Interviewer: The target is a bacterial PadR family transcriptional regulator: MPRLPMPPGTLAMLVLRVLHSGPLHGYAIAQRIRALSDSVLDAEEGSLYPTLQRMLLEGWVKAEAGVSETGRQVRFYTLTREGAKQLKREVAEYEQATAAIQAILRTA

The starting minibinder is: ISPELDRELARLMRRLFREGWRNHPGDPGAAFKQAFAEFRRLIRGLDVTPQVRFEIAEHTADQFLAEAAAAQ

This is the structural model for those sequences.
């Protein structure tokens, strides 16, 4: 079990970030998030699938058919140019919000 | 896993997604979340890796949503 619940509104940003390094199928995305967060965060399948569907509709990622490590037909997701632009926006907004929250916590 | 088990797990997952959809009309995210949590619990004792579990659920969700769109 992950140690912390996924912070609301961050999953798409994290998916975009891990895809920046190359194409991944859905389970590999979840595993990469777990690994990079030192198992603190886990992208639950019930949240990841709808998030990927939305990202496809927004044009932030594209999908191609492929075969996973289990030999099963899966979709490999690739970051698009528009997705790379969205990643920059998401990170900037997150950093701004985090800094604002930290300022409040330090003065309280 | 055997082809027979694979088909039975897909059938189970489809039933669970339909139930989740019925319980959360208009909220596919909640429906999927309910269905996957139950799927994970029900198959915990089987020799099915988390990766295969996810892949069965993903494929089944794709099929279910395609069927729902076609029936619109």
């Amino acid at each position: 079990m992950p140690r912390l619940p996924m912070p609301p509104g961050t999953l798409a940003m994290l998916v975009l970030r891990v895809l920046h390094s190359g194409p991944l199928h859905g389970y590999a995305i979840a595993q990469r998030i777990r690994a990079l967060s030192d198992s603190v965060l886990d992208a639950e399948e019930g949240s990841l699938y709808p998030t990927l569907q939305r990202m496809l509709l927004e044009g932030w990622v594209k999908a191609e058919a492929g075969v996973s490590e289990t030999g099963r037909q899966v979709r490999f997701y690739t970051l698009t140019r528009e997705g790379a632009k969205q990643l920059k926006r998401e990170v900037a907004e997150y950093e701004q919000a985090t800094a604002a929250i930290q300022a409040i916590l330090r003065t309280a | 896993i055997s082809p027979e088990l694979d088909r039975e797990l897909a059938r189970l997952m489809r039933r669970l997604f339909r139930e989740g959809w019925r319980n959360h009309p208009g909220d596919p995210g909640a429906a999927f979340k309910q269905a996957f949590a139950e799927f994970r619990r029900l198959i915990r004792g089987l020799d099915v890796t988390p990766q295969v579990r996810f892949e069965i659920a993903e494929h089944t969700a794709d099929q279910f949503l395609a069927e729902a769109a076609a029936a619109q």

Where do they meet?

Designer: The binder's third helix lies across target Tyr27, Glu45, Tyr49 and the stretch from Ser68 to Arg75. Its second helix covers target Gly46, and its first reaches target Arg72. All structures and outcomes here are computed predictions, not measurements.

Interviewer: Take F32W+L42E, in helix 2. Binder Phe32 rests on target Gly46 and Tyr49; binder Leu42 has no lasting contact.

Designer: It underperforms the starting design, our reference, in silico. Trp32 hydrogen-bonds to the backbone of target Glu45 and covers Gly46 and Pro50, while Glu42 stays uninvolved. These contacts don't explain the loss.

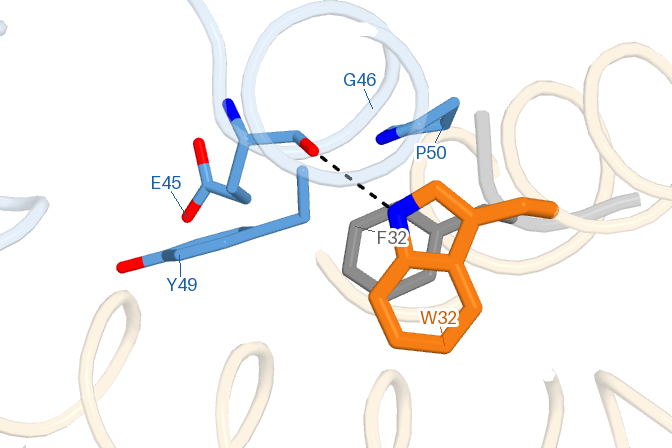
F32W is shown by target Glu45, Gly46 and Pro50, with the old side chain gray, the new orange and the target blue. In every panel, a dashed line is a polar contact in that particular model; the text follows the consensus of the predictions, so the two can differ.

Interviewer: And P50E+D62E, in helix 3? Binder Pro50 touches target Tyr27; Asp62 hydrogen-bonds to target Tyr49 and pairs with Arg75.

Designer: A large predicted loss. Glu50 gains a salt bridge to target Arg34, but Glu62 merely touches target Arg75. The longer acid may overshoot its partners.

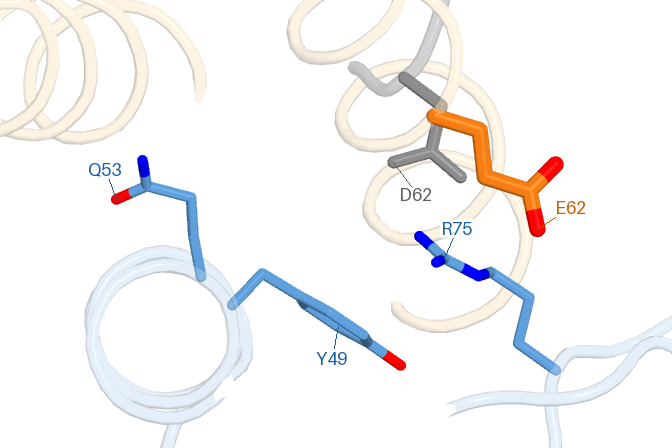
D62E appears beside target Tyr49 and Arg75.

Interviewer: Q51L+D62F replaces that aspartate and binder Gln51, which touches target Tyr27 and Thr70 and hydrogen-bonds to Glu69.

Designer: This is predicted to be strongly deleterious. No reliable placement emerges, perhaps because neither replacement can form those polar bonds.

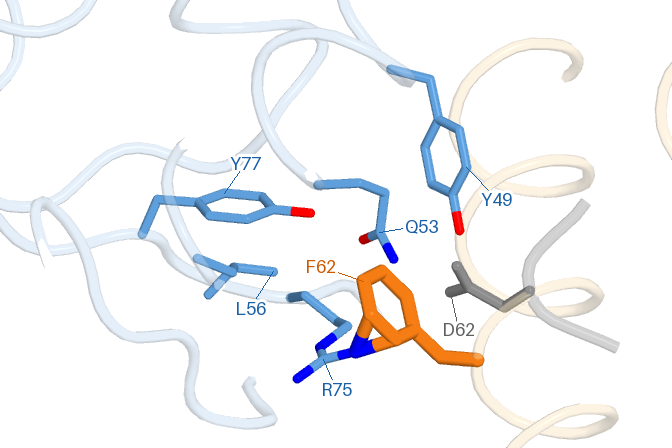
D62F is drawn with target Tyr49 and Arg75.

Interviewer: What about V52R+D62Q? Binder Val52 leans on target Thr70.

Designer: It badly underperforms in silico, with uncertain docking. Glutamine lacks the charge to pair with target Arg75, and the new arginine may crowd the target's loop.

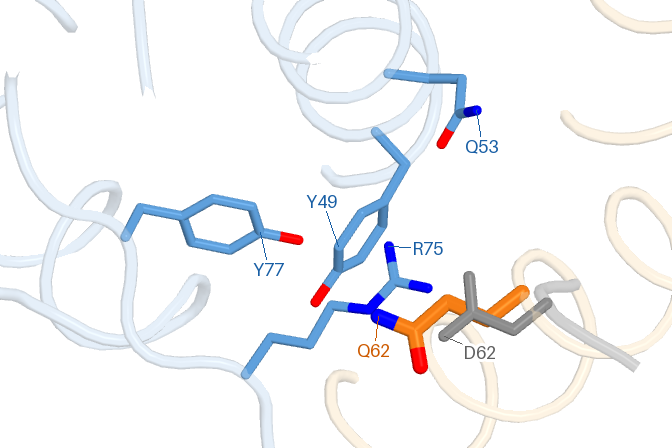
D62Q sits near target Tyr49 and Arg75.

Interviewer: F32R+V52Y changes the ring over target Gly46 and the valine against target Thr70.

Designer: The predicted loss is large, and the binder finds no convincing position. Charge may suit the ring's site poorly, or tyrosine may be too bulky.

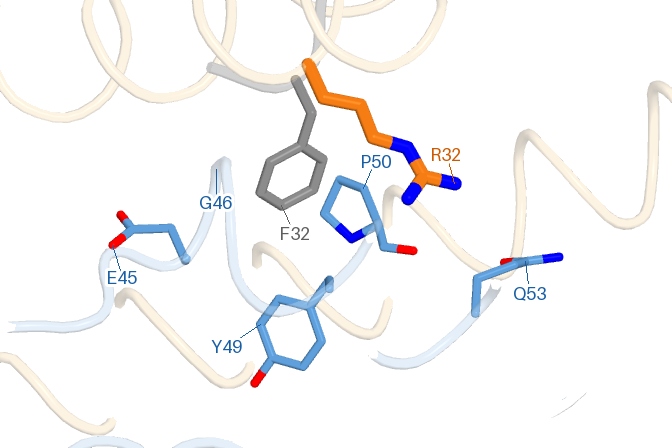
F32R appears with target Gly46 and Tyr49.

Interviewer: Consider F54R+E55D. Binder Phe54 nestles among target Gly26, Tyr27, Glu45 and Leu48; Glu55 bonds with target Ser68, Thr70 and Arg72.

Designer: This mutant underperforms in silico. Arg54 retains only target Tyr27, and Asp55 loses the bond to target Ser68 and the salt bridge to Arg72. Poorer packing and shorter reach could both contribute.

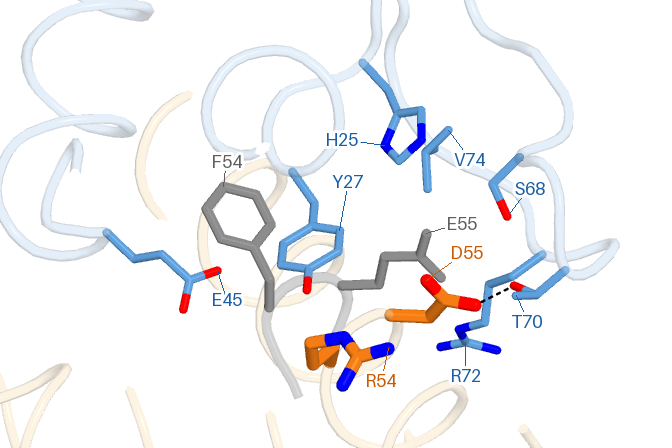
F54R+E55D is shown with target Tyr27, Ser68, Thr70 and Arg72.

Interviewer: And K33E+L65Q? Binder Lys33 touches target Gly46, and Leu65 touches target Tyr49.

Designer: Strongly deleterious, by prediction. Glu33 pairs with target Arg54, and Gln65 hydrogen-bonds to target Arg75 and Tyr77, but the binder shifts and its Asp6 loses target Arg72. The new bonds may pull it out of register.

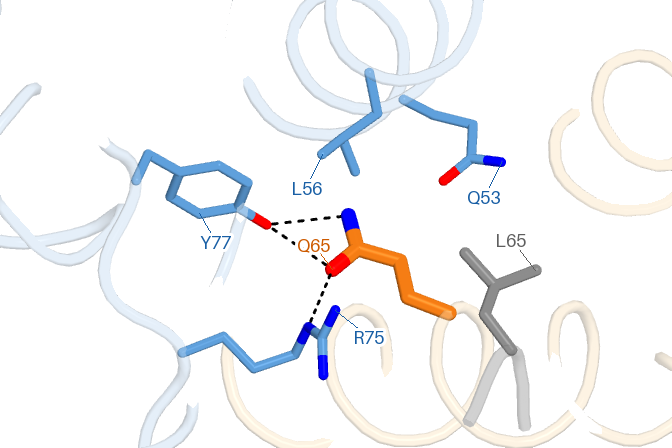
L65Q appears by target Leu56, Arg75 and Tyr77, with the old binder overlaid on the new pose.

Interviewer: K33Y+F36K changes that lysine and binder Phe36, which lies against target Glu45.

Designer: It brings a large predicted loss, leaving the arrangement unresolved. Lysine may be a poor substitute for the ring's packing, even beside an acid, though either mutation could be responsible.

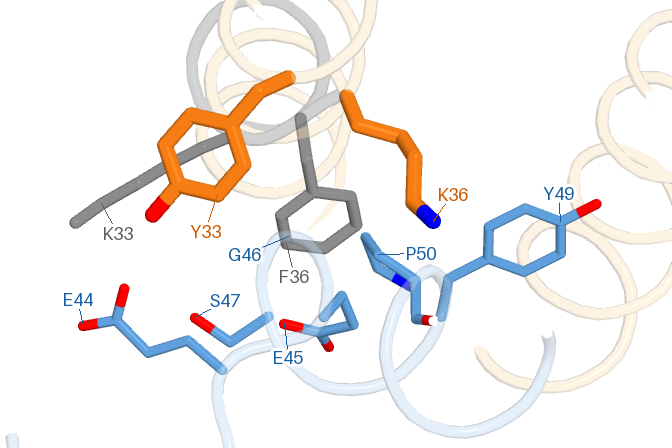
K33Y+F36K is overlaid on the earlier pose near target Glu45 and Gly46.

Interviewer: What of Q51A+F54V? Both original residues touch target Tyr27.

Designer: The pair underperforms severely in silico, with no dependable pose. The smaller side chains probably leave that tyrosine poorly covered.

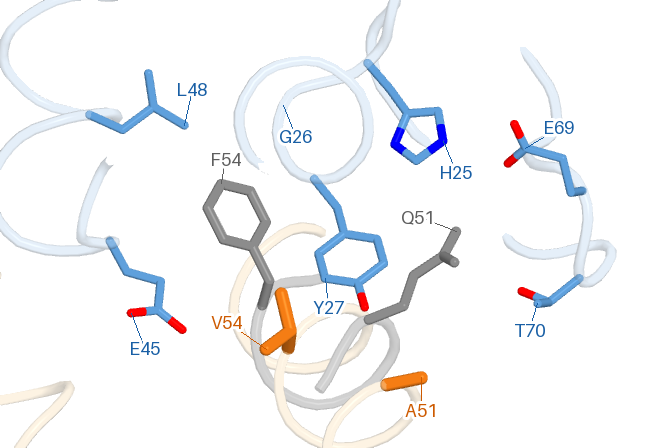
Q51A+F54V is drawn with target Tyr27, Leu48 and Thr70.

Interviewer: P50V+D62Y alters the proline on target Tyr27 and the aspartate paired with target Arg75.

Designer: A heavy predicted loss, without a trustworthy placement. Every Asp62 replacement accompanies a large loss, suggesting that both its length and charge matter, although none is isolated.

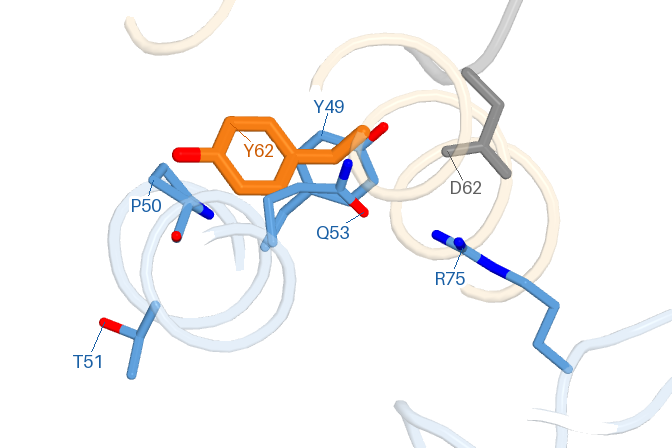
D62Y is overlaid on the earlier pose beside target Tyr49 and Arg75.

Interviewer: D6S+F54R replaces helix 1's salt bridge partner for target Arg72 and the ring beside target Tyr27.

Designer: It is predicted to be highly deleterious, and its docking is unclear. F54R costs less alongside E55D, so losing the acid at binder position 6 may add harm.

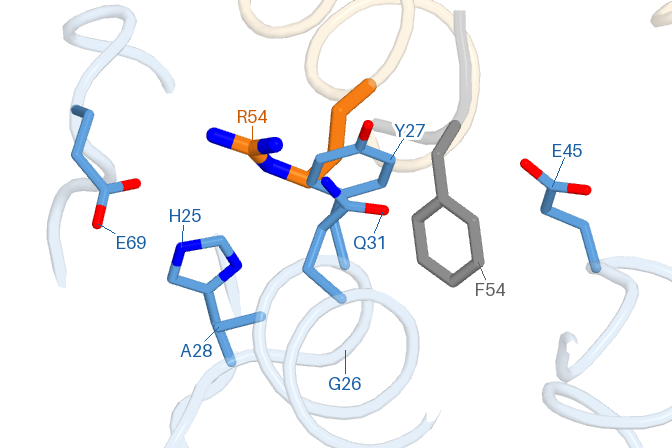
F54R is overlaid on the earlier pose near target Tyr27 and Glu45.

Interviewer: F32N+F54Y changes the rings facing target Gly46 and Tyr27, respectively.

Designer: A predicted gain, making this the new reference. Asn32 touches target Pro50, Tyr54 covers target Gly26, Tyr27 and Glu45, and binder Phe36 spreads onto target Gly46 and Tyr49. Tyrosine preserves aromatic packing while Phe36 perhaps fills the vacated space; neither mutation earns sole credit.

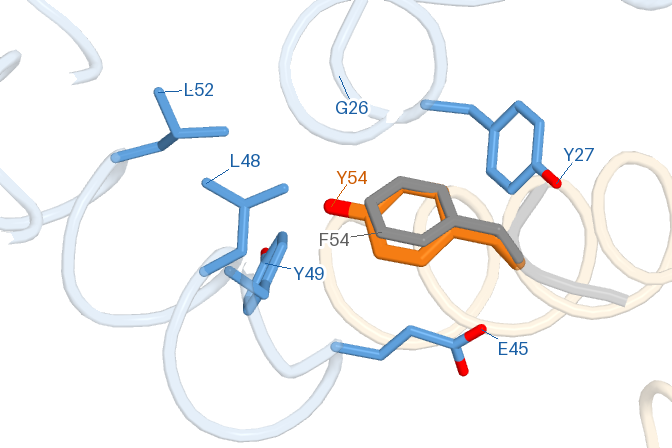
F54Y sits among target Gly26, Tyr27 and Glu45.

Interviewer: From there, N32W+A37K? Binder Asn32 touches target Pro50; binder Ala37 has no persistent partner.

Designer: It greatly underperforms the reference in silico. Trp32 bonds to target Glu45's backbone, but binder Phe36, Val52 and Tyr54 lose target Tyr49, Thr70 and Gly26, respectively. Lys37 might disturb the binder's own packing.

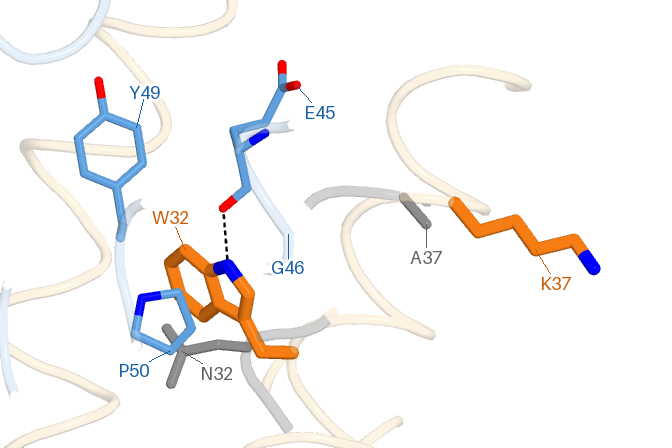
N32W+A37K is shown with target Glu45, Gly46 and Pro50.

Interviewer: And D6E+I56Q? Binder Asp6 and Ile56 both meet target Arg72.

Designer: The prediction is a large loss. Glu6 keeps the salt bridge and Gln56 hydrogen-bonds to that arginine, while binder Phe36 and Tyr54 lose target Tyr49 and Gly26. Removing a hydrophobic isoleucine may loosen the helical bundle.

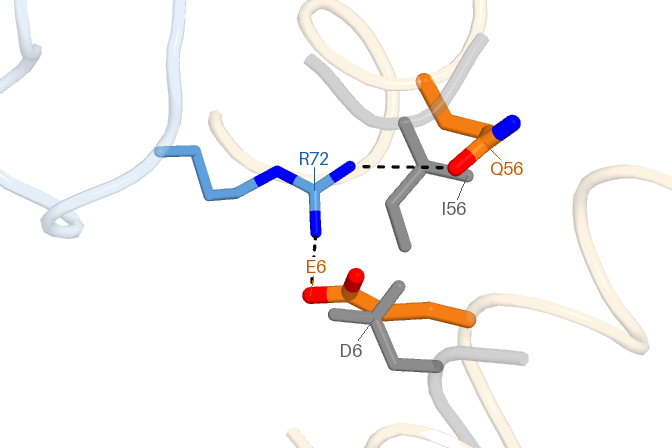
D6E+I56Q appears beside target Arg72.

Interviewer: D6E+N32W changes the residues meeting target Arg72 and Pro50.

Designer: It outperforms the reference by a wide margin in silico and replaces it. Glu6 both pairs with and lies against target Arg72. Trp32 bonds to target Glu45's backbone and covers Gly46, Tyr49 and Pro50, while binder Lys33 and His59 gain packing against target Pro50 and Gln73. Both mutations also occur in losing mutants, so their companions there may be at fault, or the benefit may require this combination.

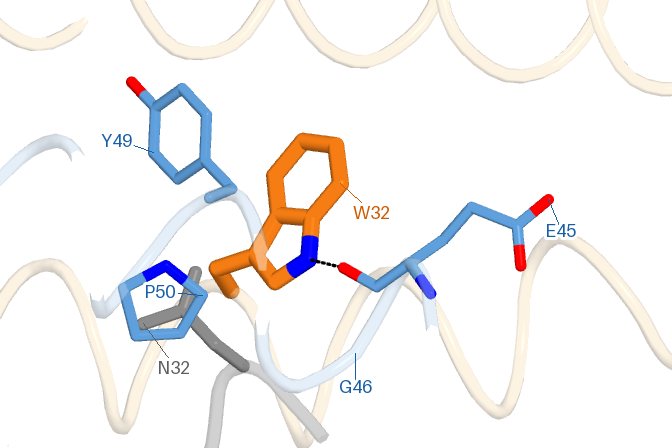
N32W is drawn with target Glu45, Gly46, Tyr49 and Pro50.

Interviewer: What about Q51N+L65F? Binder Gln51 now touches target Tyr27 and Thr70 and hydrogen-bonds to Gln31; Leu65 grazes target Tyr49.

Designer: It is predicted to be deleterious. Phe65 rests on target Tyr49, but Asn51 keeps only target Tyr27, probably being too short for the other partners.

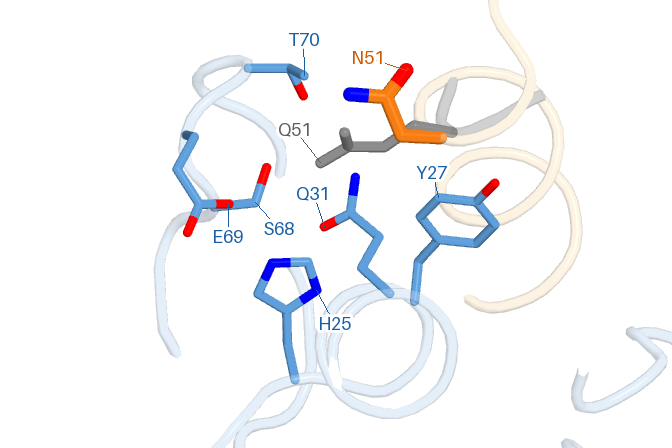
Q51N appears near target Tyr27, Gln31 and Thr70.

Interviewer: K33N+Q51F replaces that glutamine and the lysine over target Gly46 and Pro50.

Designer: A steep predicted loss follows. Phe51 touches target His25, Tyr27, Glu69 and Thr70 without hydrogen bonding. Asn33 hardly reaches the target, and binder Trp32 loses target Glu45 and Gly46, suggesting that helix 2 sits less snugly.

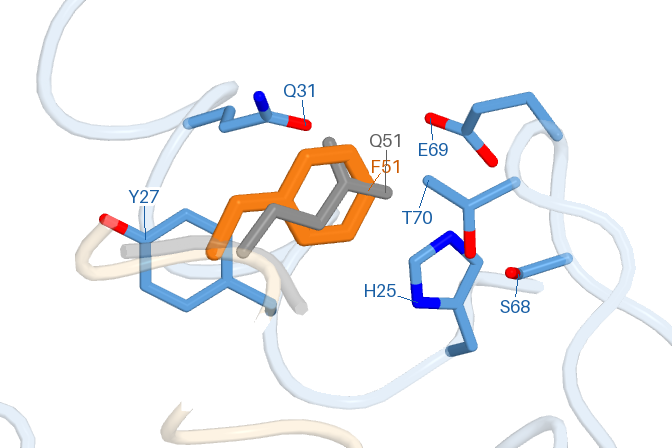
Q51F is shown among target His25, Tyr27, Glu69 and Thr70.

Interviewer: And Q51R+E55T? Alongside that glutamine, binder Glu55 hydrogen-bonds to target Ser68 and Thr70, near the like-charged Glu69.

Designer: It underperforms drastically in silico, with no credible placement. Threonine may be too short to reach those hydroxyls, outweighing any relief from repulsion, or arginine may fit poorly.

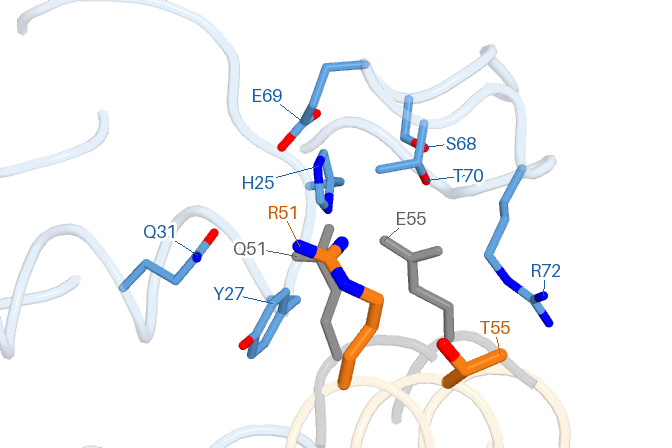
Q51R+E55T appears with target Tyr27, Ser68, Glu69 and Thr70.

Interviewer: Which design comes out best?

Designer: The one carrying D6E+F32W+F54Y relative to the start, a large predicted gain overall: ISPELERELARLMRRLFREGWRNHPGDPGAAWKQAFAEFRRLIRGLDVTPQVRYEIAEHTADQFLAEAAAAQ

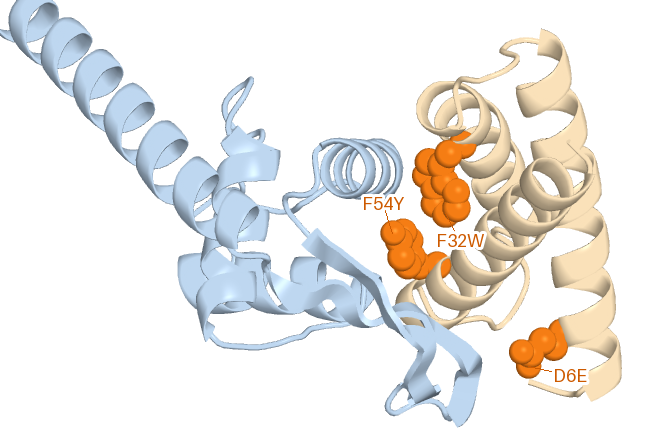
The final complex shows the target pale blue, the binder pale orange and the mutated side chains as orange spheres.

Interviewer: What does this target want from a binder?

Designer: The predictions favor an aromatic ring at binder position 54 against target Tyr27, and tryptophan at 32 over target Gly46, Tyr49 and Pro50, together with glutamate at 6 for target Arg72. They favor retaining binder Asp62 for target Tyr49 and Arg75, Glu55 for target Ser68 and Thr70, and Gln51 for target Tyr27 and Gln31. Binder Lys33, Phe36 and Arg53 complete the patch around target Glu45 and Gly46.

They disfavor resizing or neutralizing binder Asp62, shortening its Gln51 or Glu55, removing the ring at 54, and possibly making its Ala37, Leu42 or Ile56 polar. Because the mutations come in pairs, each single-position preference remains an inference.